# Substitutions in a minibinder against a polymerase beta nucleotidyltransferase domain-containing protein

Target, from Ignavibacteriota (possibly one domain of the protein): MQNKALNIINEINKVLEETYSDFKGIYFFGSQSKNINPIESDYDLALIFSRKIDRKFKNEIIDLIYGFDLKYEVVLDVKIFSESEIKNPITPFRRKIKNEGFFYGV

Starting 64-residue binder: MEEEEEEEEEEIDELWDMFQQYYRQYRKLYIRAKRSGSKDAAKLLILEARIEIFKAFLKLLEDN

This is the structural model for those sequences.
Amino acid sequence: MQNKALNIINEINKVLEETYSDFKGIYFFGSQSKNINPIESDYDLALIFSRKIDRKFKNEIIDLIYGFDLKYEVVLDVKIFSESEIKNPITPFRRKIKNEGFFYGV
Amino acid sequence: MEEEEEEEEEEIDELWDMFQQYYRQYRKLYIRAKRSGSKDAAKLLILEARIEIFKAFLKLLEDN
């Protein structure tokens, strides 16, 4: 449901902004973002930070996001990118996120 | 020397990706089971254990 998706995204946005000073926002993409209405679909999110993204940071963010999976009983399929990776998208996947995704900035 | 370090880092990234896929897969199965109201306590406990195992593997790959 779109209202549920926006509520979850807004809360994640607030928590990440409060926790990480270099958090820039969330791209919401995939079937759920296009209002293709399967209630059981995954939510595809790309989380953008201005730091270099390493394995330790990916694990930290993915663990944090699991708390939202449990709270809302939804599946959040997250990718973590630097601002430079999404600003200069070198793969078709990154280009699709930038061009077709909905961005919710902080 | 530099080539060996780059090859080792690629192998760690491949392992991280594999463990991350299993971690995410078991998280999905767990959430879907809870959302559907599953009463199979053994299934839920097995999924929880698998989630924790792969989380531990991912943690080990951070600290190389």

The site centered on a target helix spanning R55 to L70 and the strand residues V75 to V78, flanked by loops carrying D42 and E73. It was basic at one end (R55, K56, K58), largely nonpolar in the middle (I62, Y66) and acidic around D42, D69 and D77. Binder helix 1 supplied most contacts, with others from helix 2 and the C-terminal loop.

All structures and binding outcomes were computed, and none was tested experimentally. Each mutant was compared with the best design to that point, called the reference. Residues below belong to the binder unless assigned to the target.

## Polar contacts along the helices

With E9Y, R32Y, K55E and E62L in place, predicted binding fell. In helix 1, Y9 gave up a salt bridge to target R55, and Y32 exchanged one with target D42 for a hydrogen bond and contact with target V75. In helix 2, E55 brought negative charge near target D63. L62 still lay against the target, but hydrogen bonds to target N59 disappeared from this loop position, W16 and L58. Any of these changes could have contributed, and the set was discarded.

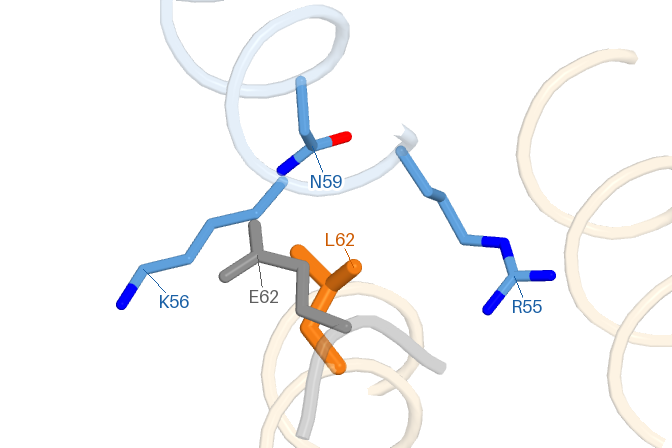
E62L beside target R55, K56 and N59, with the old side chain gray, the new one orange and target residues blue. Dashes in these pictures mark polar contacts in a single prediction; some don't hold up in repeat predictions, and the text doesn't count them.

When edited by W16L, R24N, R35K and I51D, the binder was predicted to bind far less strongly and could not be placed reliably. Originally, W16 had rested on target R55, K58 and N59, R24 had paired with target D77, and R35 had hydrogen-bonded to the backbone of target E73. I51 in helix 2 had covered target Y66, an unlikely partner for aspartate. The individual effects could not be separated, and the starting design remained the reference.

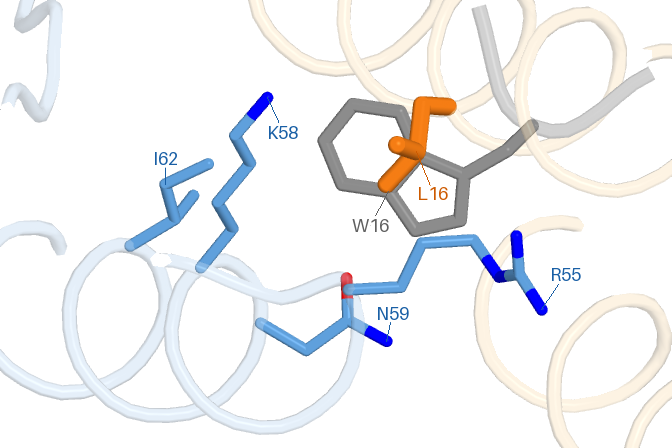
W16L near target R55, K58, N59 and I62, with the mutant superimposed on the earlier pose.

D13Y with Y23H appeared to hurt modeled binding severely. In helix 1, D13 had formed a salt bridge with target R55, and Y23 had leaned on target I62. The mutant had no dependable bound arrangement, so the loss of charge pairing or nonpolar contact was only a possible explanation. It was set aside.

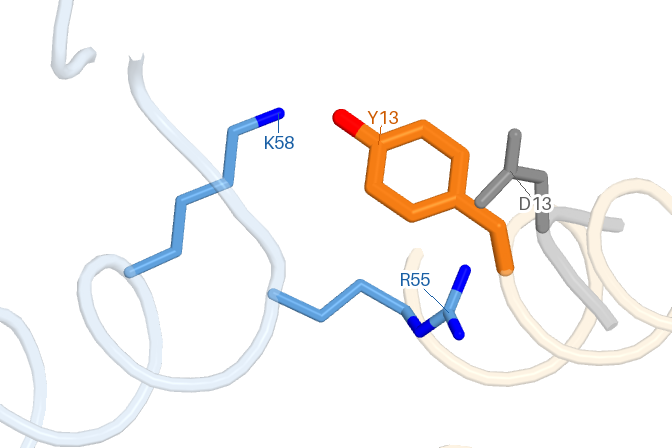
D13Y near target R55 and K58, with the mutant overlaid on the earlier pose.

## Around target R55

I12L was expected to strengthen the complex and entered the reference. Both side chains lay against target R55 from helix 1, while R32 gained a hydrogen bond to the backbone of target E40. Leucine branches farther from the backbone and generally suits helices better than isoleucine, which may have helped.

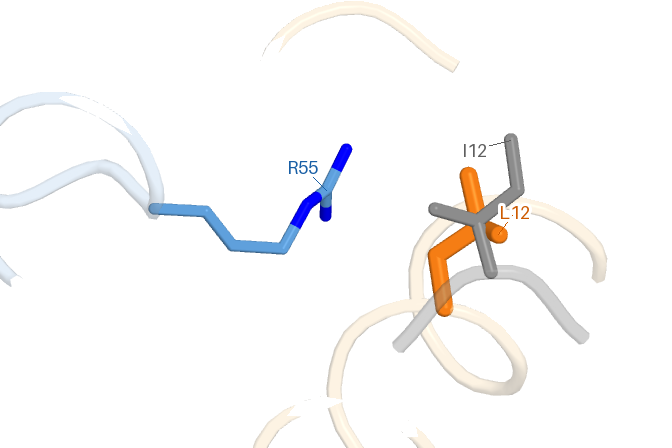
I12L beside target R55.

The D63P mutant, built from that reference, was the stronger predicted binder and replaced it. In the C-terminal loop, aspartate had made no persistent contact, and proline only grazed target D54, R55 and K56. Stiffening the loop or removing an acid near target D54 might account for the gain.

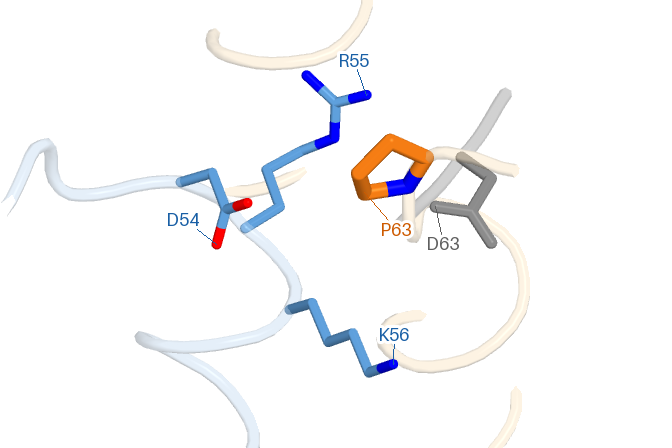
Binder D63P near target D54, R55 and K56.

The computed effect of E9K with L61F was a large reduction in binding, and the pair was rejected. Target R55 lost its salt bridge from E9 and its hydrogen bond from the L61 backbone in helix 2, and neither replacement held a contact. D17 now paired with that arginine, but L12 slipped off it and W16 lost its hydrogen bond to target N59. A lysine facing this basic patch was plausibly unfavorable, although it was not tested alone.

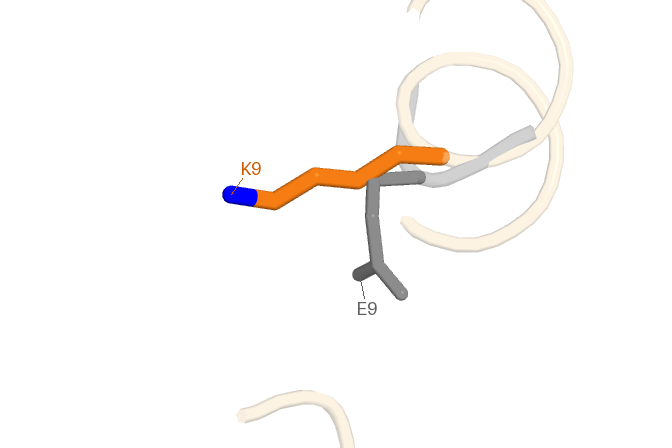
E9K, with the old binder overlaid on the new pose and no target residue near enough to draw.

## The middle of helix 1

With R24L in place, predicted binding dropped, and the reference stayed unchanged. Arginine had formed salt bridges with target D42 and D77, whereas leucine merely brushed target I62. Contacts shifted elsewhere too, with E9 and L12 leaving target R55 and D17 engaging it. In this background, the arginine apparently helped position the helix.

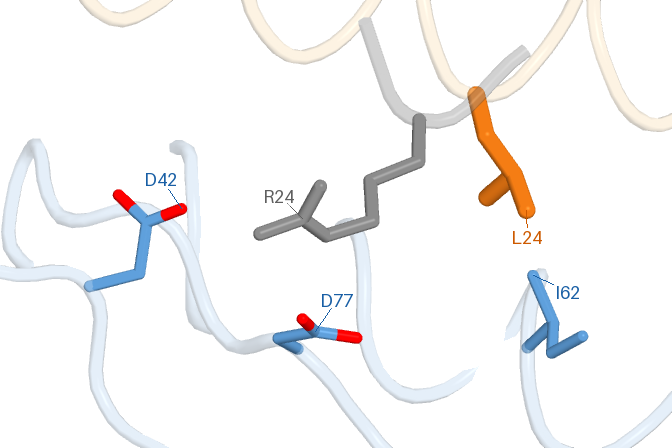
R24L among target D42, I62 and D77.

Given Q20Y and K28R, the binder was expected to bind more strongly, and both were carried forward. Q20 had scarcely reached target I62. Y20 settled against it and hydrogen-bonded to target D77 and the backbone of target V78, its ring and hydroxyl suiting a boundary between nonpolar and polar surfaces. R28 preserved the lysine's salt bridge to target D42 and contact with target V75. The new contacts suggested a role for tyrosine, but neither substitution was isolated.

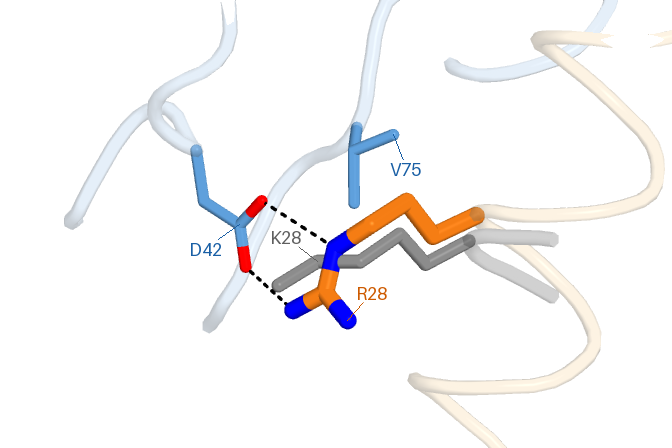
K28R beside target D42 and V75.

W16T seemed to hurt predicted binding greatly and was not retained. Tryptophan had spanned target R55, K58 and I62 while hydrogen-bonding to target N59, but threonine reached only the arginine. E9 and L12 also lost their contacts with target R55, and Y20 its bond to target D77. The broad indole probably seated this whole stretch of helix.

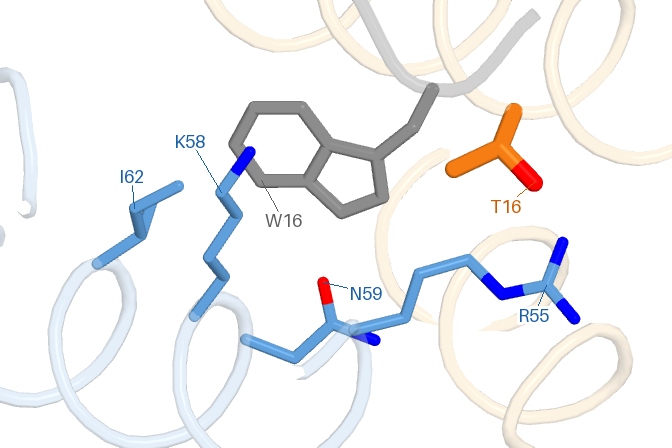
W16T beside target R55, K58, N59 and I62.

F19N was expected to leave the complex essentially unchanged and was not adopted. Neither residue made lasting contact with the target, consistent with tolerance of this large change in polarity.

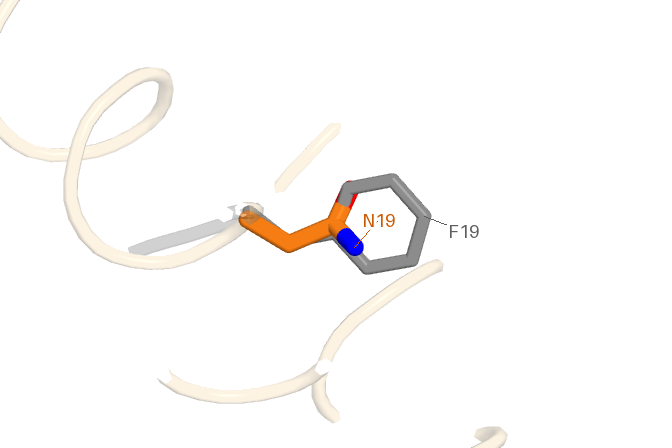
F19N, with no target residue close enough to show.

The mutant combining R24L, R32S, I53K and N64Q was the stronger binder in the prediction and became the reference. L24 lay against target D77 without the arginine's salt bridges, and S32 gave up interactions with target E40. Positions 53 in helix 2 and 64 in the loop had no sustained contact before or after. The contacts therefore did not explain the gain. Because R24L alone had been unfavorable earlier, either its companions compensated or the newly present Y20 and R28 made R24 dispensable.

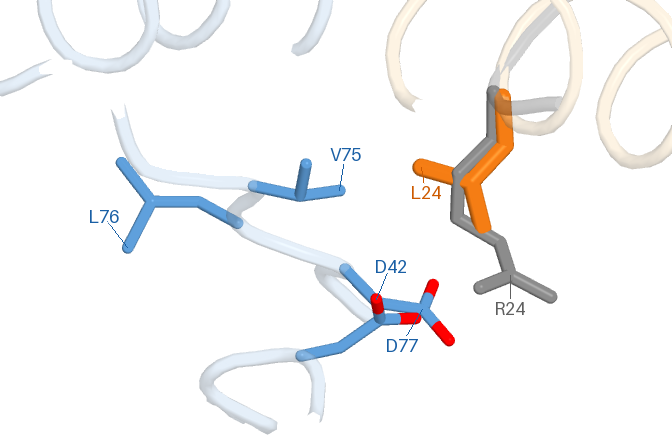
R24L beside target D42, V75, L76 and D77.

The predicted effect of R27E was a steep reduction in binding, so arginine was kept. R27 had lain on target Y66, paired with target D69 and hydrogen-bonded to the backbone of target L76. No reliable placement emerged for the mutant, but glutamate would presumably repel the aspartate and could not donate that hydrogen bond.

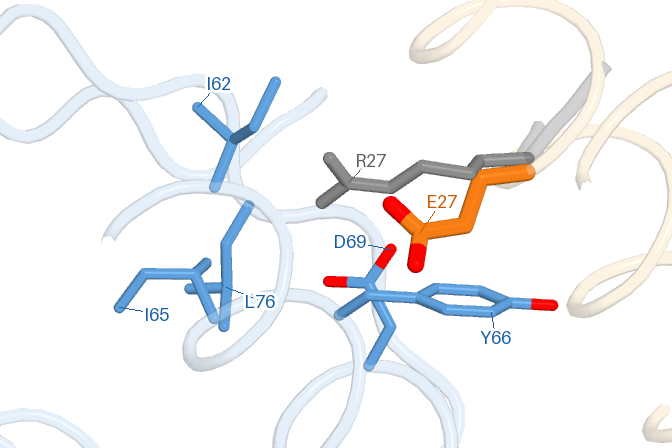
R27E near target I62, I65, Y66, D69 and L76, with the mutant superimposed on the earlier pose.

## Along the target helix

With Y23H and L58M in place, computed binding stayed about level, and neither was kept. Histidine made less contact with target I62 than tyrosine had. Position 58 in helix 2 maintained its hydrogen bond to target N59, which came from the backbone. Tolerance of H23 here cast suspicion on D13Y in the earlier pair, although the backgrounds differed.

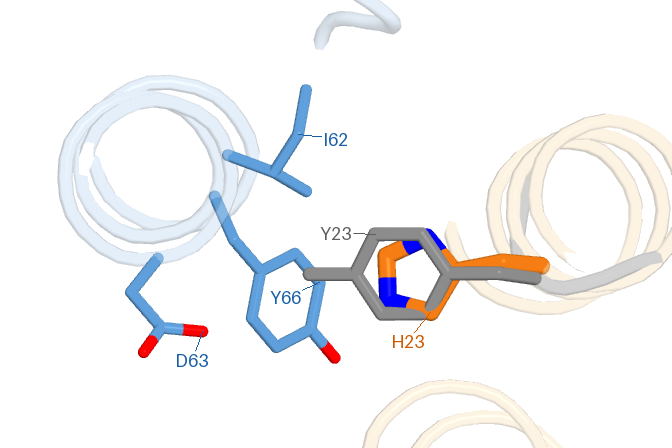
Y23H near target I62, D63 and Y66.

Edited by L12H, the binder was predicted to bind about as strongly, and leucine remained. Histidine likewise rested on target R55, while R35 gained a hydrogen bond to the backbone of target I39. Position 12 apparently did not require an aliphatic side chain.

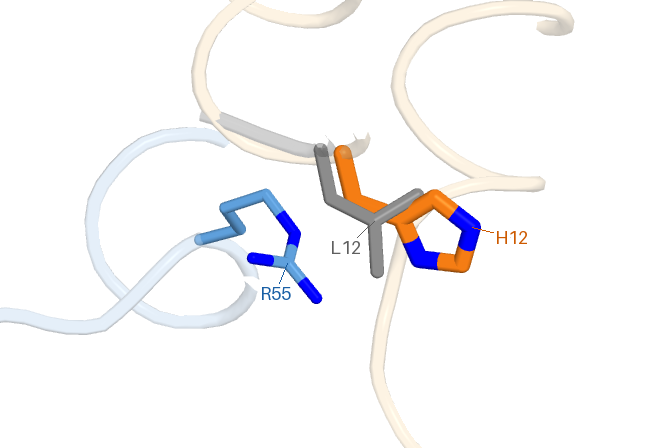
L12H beside target R55.

K34Y with E62Y appeared to weaken modeled binding sharply and was dropped. In helix 1, K34 had only skimmed target E73, whereas Y34 lay against target L70 and E73. In the loop, Y62 contacted target R55 and K56 but lost the glutamate's hydrogen bond to target N59. Losing that bond and an acid near the basic patch may have outweighed the added packing, though Y34 could also have been responsible.

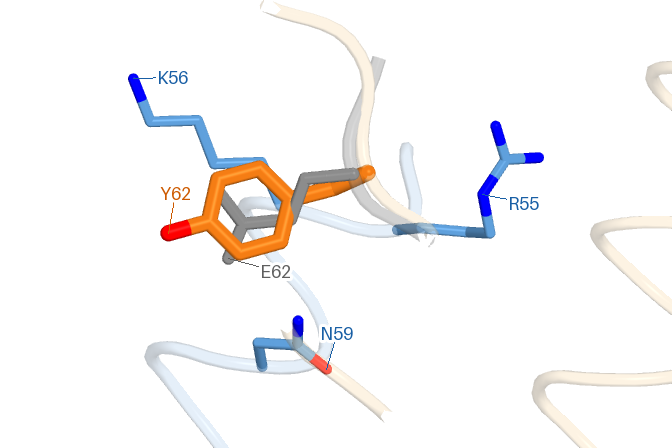
E62Y beside target R55, K56 and N59.

Together, K34Y, L58Y, K59T and L61E were expected to weaken the complex greatly and were not adopted. The backbones of L58 and L61 had hydrogen-bonded to target N59 and R55, respectively, while K34 and K59 had made only marginal contact. Replacing the leucines might have disturbed helix 2, but the mutant's placement was too uncertain to establish a cause.

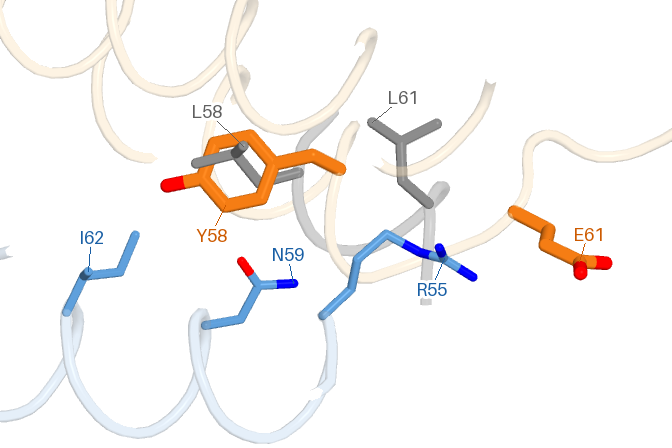
L58Y and L61E near target R55, N59 and I62, with the mutant overlaid on the earlier pose.

## The complete interface

The best design carried I12L, Q20Y, R24L, K28R, R32S, I53K, D63P and N64Q. Its interface was modeled with confidence, and its predicted binding was far better than that of the starting design.

Final sequence: MEEEEEEEEEELDELWDMFYQYYLQYRRLYISAKRSGSKDAAKLLILEARIEKFKAFLKLLEPQ

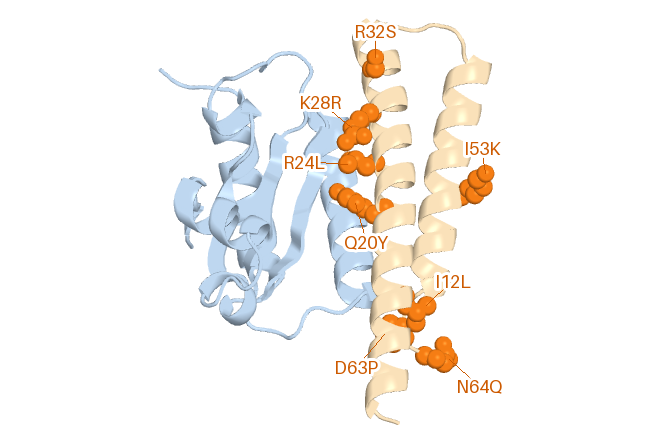
The final complex, with the target pale blue, the binder pale orange and side chains that differ from the start as orange spheres.

The predictions most clearly favored a large aromatic hydrogen-bond donor, W16, over target R55 to I62, and a positive side chain, R27, beside target Y66 and D69. Evidence from combined substitutions supported acids at 9, 13 and 62 near the basic patch, tyrosine at 20 between the target helix and strand, and a basic residue at 28 facing target D42. Leucine or histidine suited position 12, and proline suited 63. Y30, I31 and I51 provided nonpolar contact around target Y66, L70 and V75, although none was tested alone.

The predictions disfavored shrinking W16, reversing the charge at 27, and combinations that removed acids near target R55 or hydrogen bonds to target N59. They did not reliably reward extra aromatic contact, and favored giving up R24 only alongside other substitutions.